# Designing a minibinder for a Larkinella nucleotidyltransferase domain-containing protein

The target is a nucleotidyltransferase domain-containing protein from Larkinella.

Target sequence: MLHSSLQAKLPQLIALLKNHKVKRAYAFGSVCTDRFTTQSDIDLLIDFEISEPFDGYAENFWNLEEELQKLLNRSVDLVPQHTLRNPYFISSVNRTRIPLYE

Starting binder: MIEKYFPYIFGIPRSALETPGSREELKEYIRAYRKIVEDLKKEGKGISEEDLRELIENLREFTRLVYESEEIDPDEAKRLNKKVSRLAMKLLFQ

Every structure and binding outcome here is predicted by computation, and none is measured.

## The binder's N-terminal loop and first helix

What do Phe6Trp, Thr19Val and Tyr29Gln do to the starting binder? Together they are predicted to strengthen binding. In the loop, Trp6 keeps phenylalanine's contacts with target Pro53, Tyr57 and His82, reaches Glu52, and adds hydrogen bonds to His82 and the Ser51 backbone. Its indole offers a donor that phenylalanine lacks. Val19 meets target Tyr88 as well as Phe89, while Gln29 in the first helix only grazes target Arg85. No single mutation can take the credit, and this candidate becomes the parent sequence.

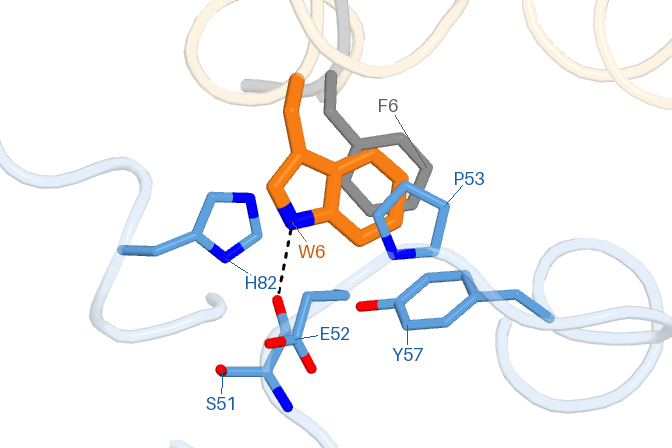
Phe6Trp, with the old side chain in gray, the new one in orange, and target Ser51, Glu52, Pro53, Tyr57 and His82 in blue. In every panel, a dashed line is a polar contact in that particular model; the text goes by what most predictions agree on, which may be fewer bonds.

How does the new parent sequence respond to Phe10Glu, Glu28Leu and Phe93Trp? The set is predicted to be strongly deleterious. The candidate cannot be placed reliably on the target. In the parent sequence, Phe10 lies against target Tyr57, Phe61 and Pro80, Glu28 pairs with target Arg85, and Phe93 covers target Pro53, Tyr57 and Ala58. Burying a charge and removing a salt bridge are both plausible costs.

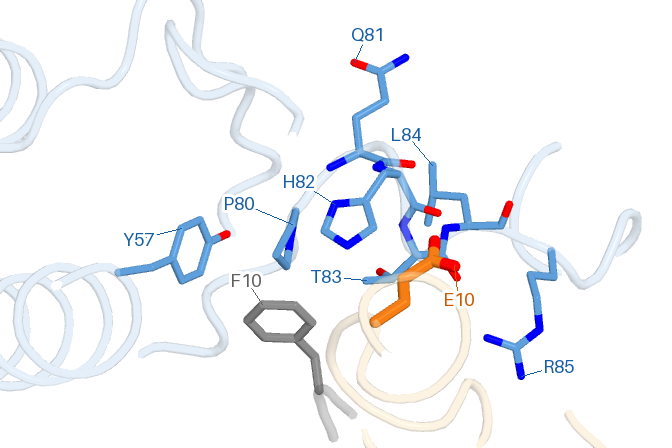
Phe10Glu laid onto the parent sequence's pose, near target Tyr57, Pro80, His82 and Thr83.

What happens with Glu25Asp alone? This mutation is predicted to be beneficial, and it is carried forward. The first-helix residue trades a salt bridge with target Arg85 for a hydrogen bond and close contact with Asn86. Since the charge is unchanged, the shorter reach probably suits this spot, although contacts also shift elsewhere.

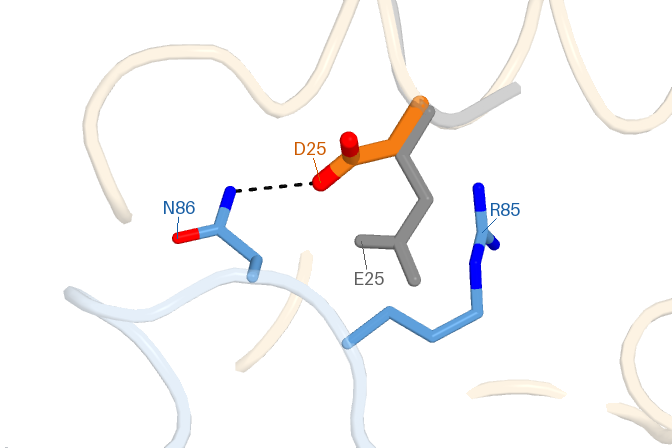
Glu25Asp beside target Arg85 and Asn86.

## The loop along target Pro53, Tyr57 and Arg85

What comes of Ile2Val, Glu3His and Lys42Arg? They are predicted to weaken binding, so the parent sequence stays. Val2 rests on target Pro53 as isoleucine does, and His3 meets that proline more fully than glutamate. Binder position 42, in the first helix, has no lasting target contact either way. These contacts do not explain the loss.

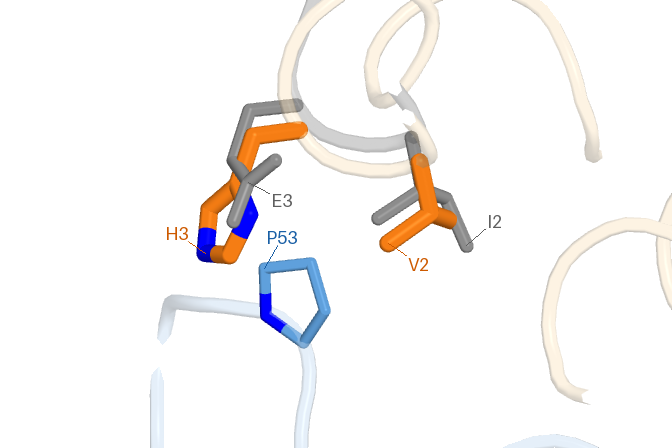
Ile2Val and Glu3His next to target Pro53.

How does a candidate with Pro7Asp, Phe10Pro and Phe62Leu fare? The combination is predicted to be deleterious and is dropped. Asp7 gains a backbone hydrogen bond to target Arg85. The smaller Pro10 keeps target Phe61 and Pro80 but gives up Tyr57, His82 and Thr83. Binder position 62, in the second helix, makes no steady target contact, so any effect there may come through the binder's own fold.

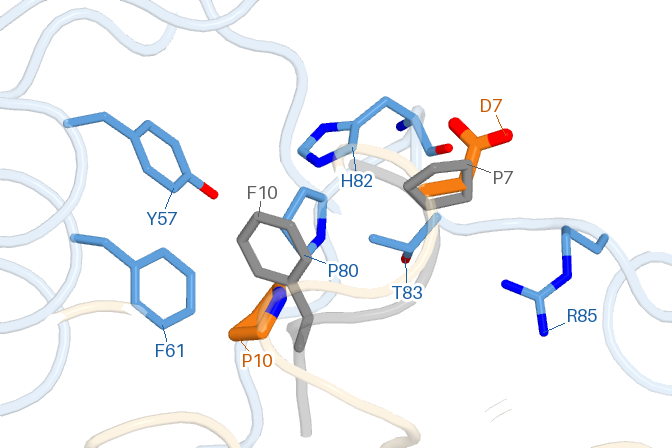
Phe10Pro and Pro7Asp among target Tyr57, Phe61, Pro80, His82, Thr83 and Arg85.

What if Ile2Val and Glu3His come with Ile47Val? The result is predicted to be neutral, and the parent sequence is retained. Val2 and His3 again lie against target Pro53, while binder loop position 47 stays out of the interface. The earlier candidate with this pair differs only at positions outside the interface, so the mutated residues' contacts cannot separate the two.

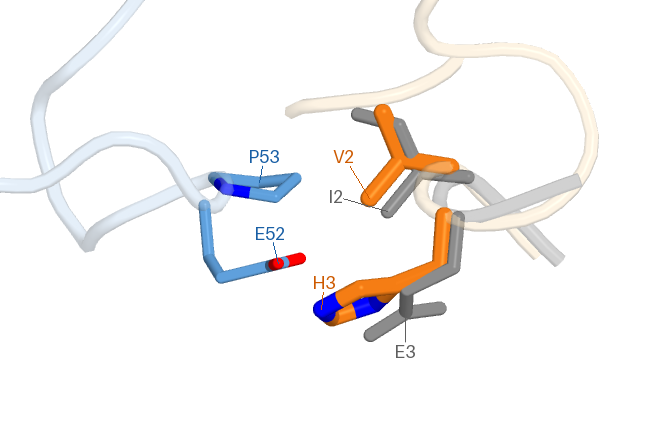
Ile2Val and Glu3His with target Glu52 and Pro53.

What is the effect of Glu3Asp, Tyr8Asp and Phe93Tyr? They are predicted to weaken binding greatly. Asp3 still only brushes target Pro53, and Asp8 replaces ring packing against target Arg85 with a salt bridge. In the third helix, Tyr93 keeps target Ala58 but loses Pro53 and Tyr57, perhaps because its hydroxyl suits that nonpolar patch poorly. Binder Trp6 also loses hydrogen bonds, and the new charge pair evidently does not compensate.

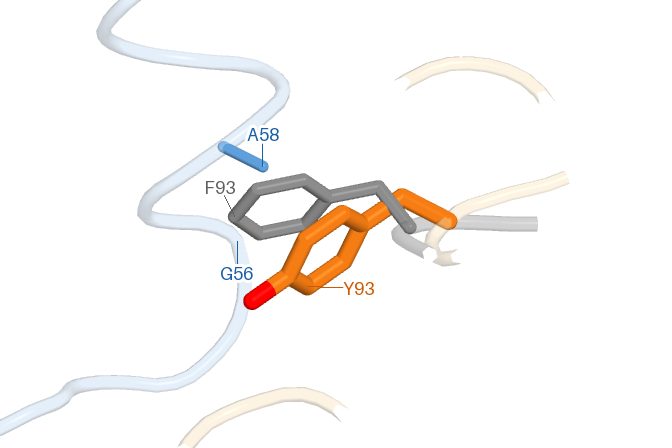
Phe93Tyr near target Gly56 and Ala58, with the old binder laid onto the new pose.

## The target's aromatic helix and its surroundings

Where do Glu3Ala, Phe10Leu and Arg86Lys lead? This candidate is predicted to bind much more weakly. Ala3 remains at the fringe of target Pro53. Leu10 holds target Tyr57 and Phe61 but, lacking the broad ring, misses Pro80, His82 and Thr83. In the third helix, Lys86 stays against target Trp62 without arginine's salt bridge to Glu65. Even conservative mutations can shed contacts.

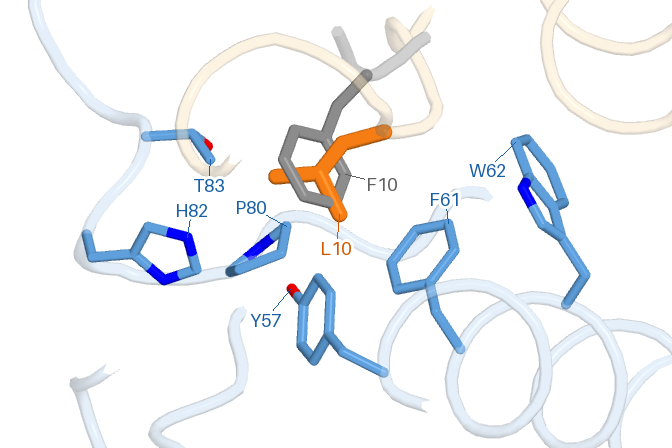
Phe10Leu among target Tyr57, Phe61, Trp62, Pro80, His82 and Thr83.

How do Phe10Ile, Lys78Arg and Phe93Trp compare with the parent sequence? They are predicted to be deleterious. Ile10 gains target Trp62 but loses His82 and Thr83. In the third helix, Arg78 keeps salt bridges to target Asp41 and Asp77 and adds one to Glu65. Trp93 leaves target Tyr57 and Ala58 for Phe54, Asp55 and Gly56. The added contacts may be worth less than the packing they replace.

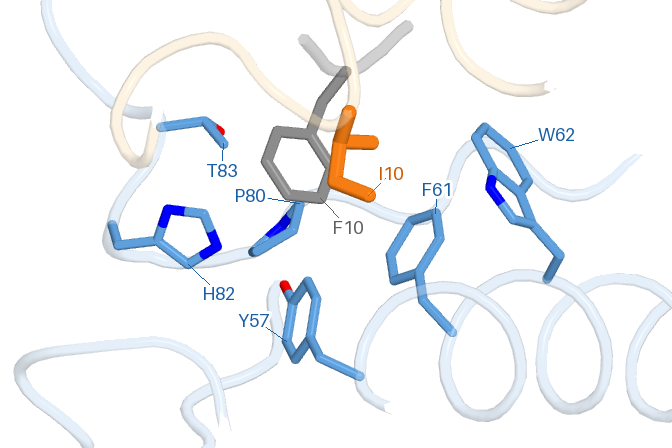
Phe10Ile with target Tyr57, Phe61, Trp62, Pro80, His82 and Thr83.

What about Tyr8Asn, Phe10Leu and Arg86His? A large loss of binding is predicted. Asn8 lets go of target Arg85, and Leu10 falls short of target His82 and Thr83. His86 still touches target Trp62 but, being shorter than arginine and mostly uncharged, forms no salt bridge with Glu65. Binder Lys82 loses its bridge to that glutamate too, so the cost may be spread across several sites.

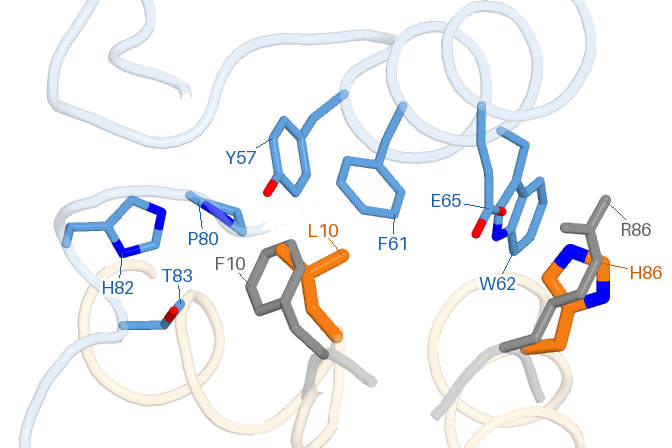
Phe10Leu and Arg86His with target Tyr57, Phe61, Trp62, Glu65, Pro80, His82 and Thr83.

## Along the binder's N-terminal loop

What does Ile2Val do by itself? It is predicted to weaken binding. Both side chains sit against target Pro53, and valine, one carbon smaller, may cover it less well. That explanation is tentative, because the contact persists and the same mutation appears in a neutral candidate. New hydrogen bonds from binder Arg14 and Lys78 do not prevent the loss.

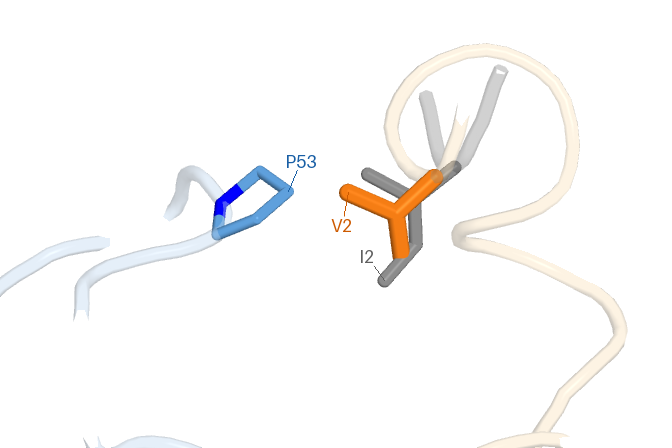
Ile2Val against target Pro53.

What follows from Pro7Asn, Pro13Tyr and Lys90Ile? These mutations are predicted to be highly deleterious, and no dependable model of the complex emerges. In the parent sequence, Pro13 fits against target Asp77, Val79 and Phe89, Pro7 skims target His82, Thr83 and Arg85, and Lys90 lies on target Trp62. Tyrosine may be too bulky for its site, and removing both prolines may loosen the loop.

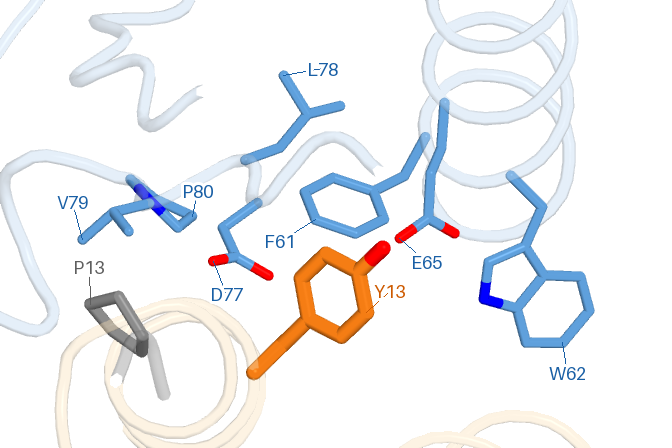
Pro13Tyr laid onto the parent sequence's pose, near target Phe61, Trp62, Glu65, Asp77 and Val79.

How do Trp6Phe, Pro7Glu and Ser48Asp play out? Binding is predicted to weaken sharply. Phe6 preserves the packing with target Glu52, Pro53, Tyr57 and His82, but the hydrogen bonds to Ser51 and His82 disappear. Glu7 gains a backbone hydrogen bond to target Arg85, and binder loop position 48 stays clear of the target. This suggests, without isolating it, that tryptophan's polar contacts matter.

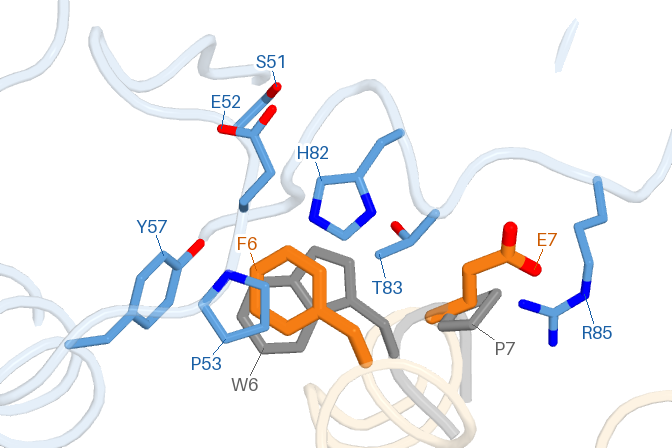
Trp6Phe and Pro7Glu with target Ser51, Glu52, Pro53, Tyr57, His82, Thr83 and Arg85.

And what of Trp6Asn, Tyr8Asp and Val19Thr? The trio is predicted to be severely deleterious. Asn6 loses all of tryptophan's contacts and merely grazes target Arg85, while Asp8 moves from that arginine to target Thr83. Thr19 keeps target Tyr88 and Phe89. The binder shifts position, and its Phe10 leaves target Pro80, His82 and Thr83, suggesting that the two lost rings help seat the loop.

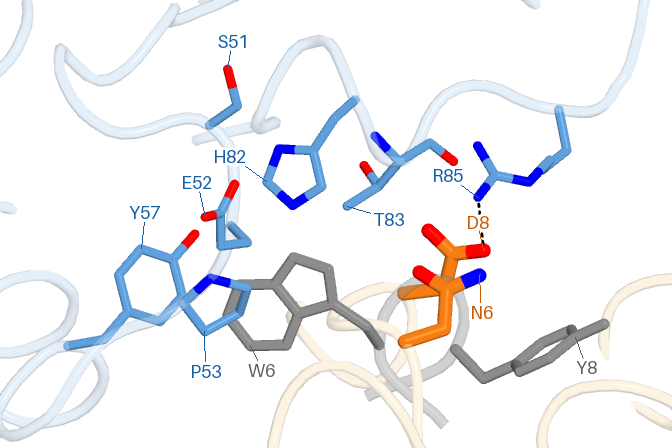
Trp6Asn and Tyr8Asp near target Ser51, Pro53, Tyr57, His82, Thr83 and Arg85.

## Around target Trp62 and Asn86

What results from Ala16Val, Glu28Lys and Met89Ile? They are predicted to weaken binding substantially. In the loop, Val16 touches target Phe89 as alanine does. Lys28 reverses a charge and forfeits the salt bridge to target Arg85. In the third helix, flexible Met89 spans target Tyr57, Ala58 and Trp62, whereas the shorter, branched isoleucine reaches only Ala58. Either loss could matter.

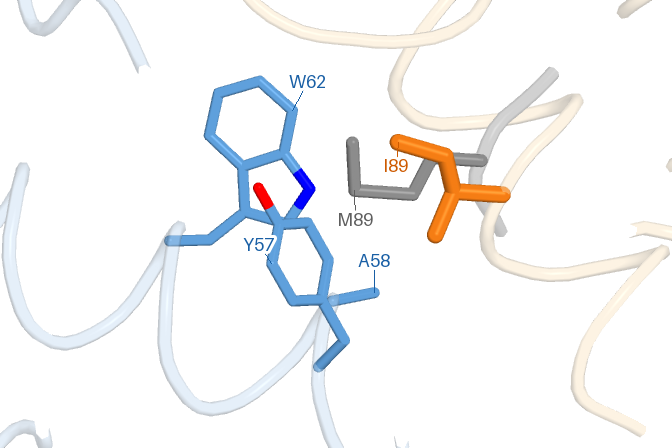
Met89Ile facing target Tyr57, Ala58 and Trp62.

How does the binder take Ile2Glu, Asp25Asn and Lys90Leu? The predicted effect is strongly deleterious. Glu2 puts a charge where a nonpolar side chain meets target Pro53, and that contact fades. Asn25 remains beside target Asn86 but loses the hydrogen bond, perhaps because an amide is a weaker acceptor than a carboxylate. Leu90 keeps lysine's contact with target Trp62.

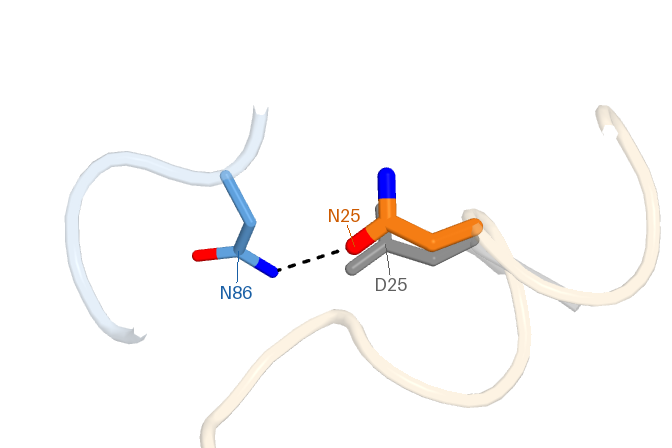
Asp25Asn beside target Asn86.

What changes with Glu3Val, Lys82Arg and Arg86Lys? Much weaker binding is predicted. Val3 hardly engages target Pro53, like the glutamate it replaces. In the third helix, Arg82 keeps the salt bridge to target Glu65 and adds contact with Trp62, but Lys86 loses its own bridge and binder Lys90 leaves that tryptophan. The swap preserves the helix's charge, so placement of the arginine may count.

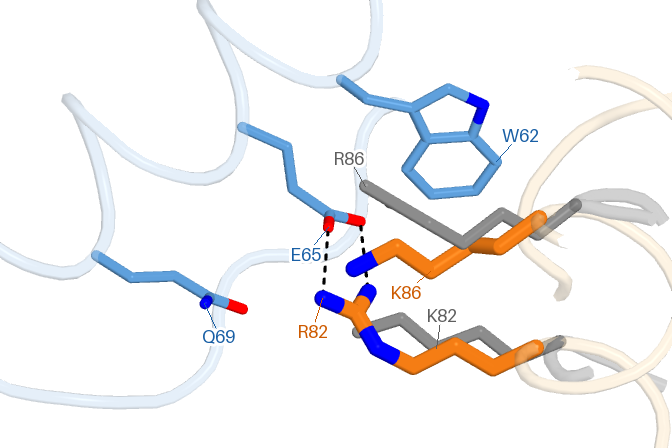
Lys82Arg and Arg86Lys with target Trp62, Glu65 and Gln69.

## The surface around target Phe61 and Pro80

What do Phe10Trp, Pro20Thr and Met89Phe bring? They are predicted to be heavily deleterious. Trp10 retains phenylalanine's partners and adds target Ala58 and Trp62, while binder Phe89 lacks methionine's contact with that tryptophan. In the loop, Thr20 loses the backbone hydrogen bond to target Asn86 and only skims Tyr88. The larger rings may compete for space, and the loop may miss proline's rigidity.

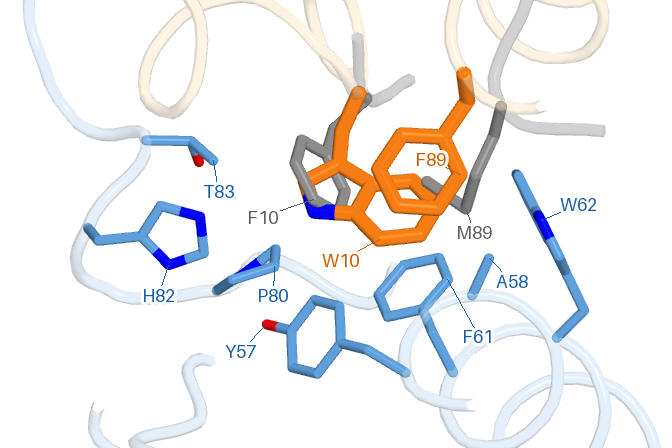
Phe10Trp and Met89Phe among target Tyr57, Ala58, Phe61, Trp62, Pro80, His82 and Thr83.

What happens when Ile2Val joins Pro7Asp and Phe10Pro? The combination is predicted to strengthen binding, and it becomes the parent sequence. Val2 stays on target Pro53, and Asp7 gains a backbone hydrogen bond to target Arg85. Pro10 gives up target Tyr57, His82 and Thr83 but sits against Phe61, Trp62 and Pro80. Binder Arg14 and Ser15 gain backbone hydrogen bonds to target Asp77, and Ser15 reaches target Phe28, although binder Glu28 loses its salt bridge.

Moving a proline from position 7 to 10 may let the loop settle differently. Yet the same pair with Phe62Leu is predicted to be deleterious, as is Ile2Val alone, so the benefit can only be assigned to the combination.

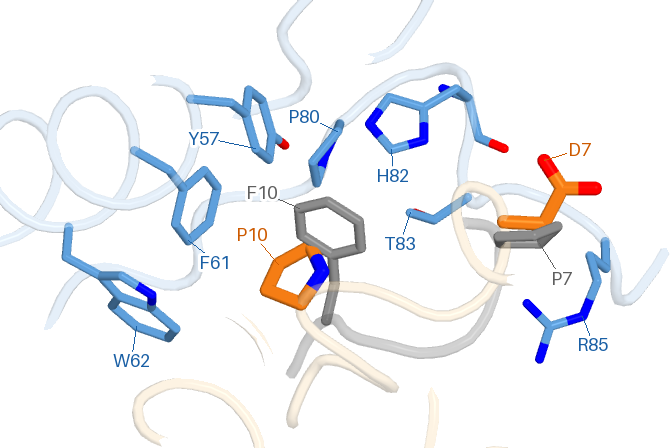
Phe10Pro and Pro7Asp with target Tyr57, Phe61, Trp62, Pro80, His82, Thr83 and Arg85.

## The whole interface

This last candidate is the best overall, with a confidently modelled interface and far better predicted binding than the start. It carries Ile2Val, Phe6Trp, Pro7Asp, Phe10Pro, Thr19Val, Glu25Asp and Tyr29Gln.

Final binder: MVEKYWDYIPGIPRSALEVPGSREDLKEQIRAYRKIVEDLKKEGKGISEEDLRELIENLREFTRLVYESEEIDPDEAKRLNKKVSRLAMKLLFQ

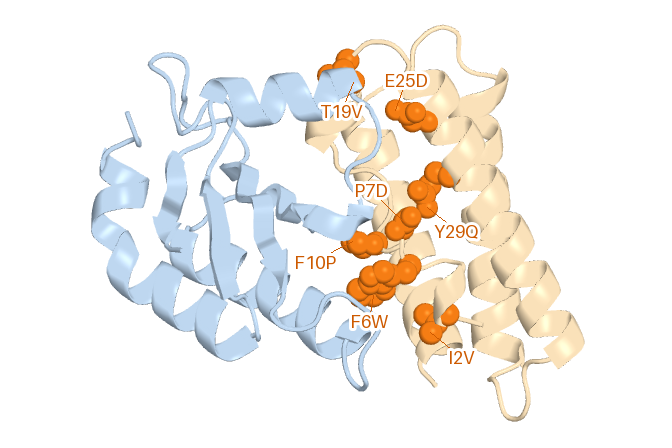
The final complex, with the target in pale blue, the binder in pale orange and side chains that differ from the start as orange spheres.

The predictions favor a binder loop that combines nonpolar packing with backbone hydrogen bonds to target Asp77, His82, Arg85 and Asn86. They favor tryptophan at binder position 6, where it both packs and donates a hydrogen bond, and tyrosine at 8 against target Arg85. Position 10 suits phenylalanine, or proline in the company of Val2 and Asp7. Compact, nonpolar Pro13, Ala16, Val19 and Pro20 on the binder cover target Val79, Tyr88 and Phe89.

In the binder's helices, the predictions favor aspartate at 25 facing target Asn86, the only gain traced to a single mutation. They also favor positive side chains at 78 and 82 near target Asp41 and Glu65, with binder Arg86, Met89 and Phe93 covering the target surface from Trp62 to Pro53.

Changes to avoid on the binder include smaller residues at 6, small polar ones at 8, glutamate, leucine, isoleucine or tryptophan at 10, and replacement of Pro13, Pro20, Arg86, Met89 or Phe93. These warnings come from grouped mutations, so each is provisional. Extra contacts alone do not ensure stronger predicted binding.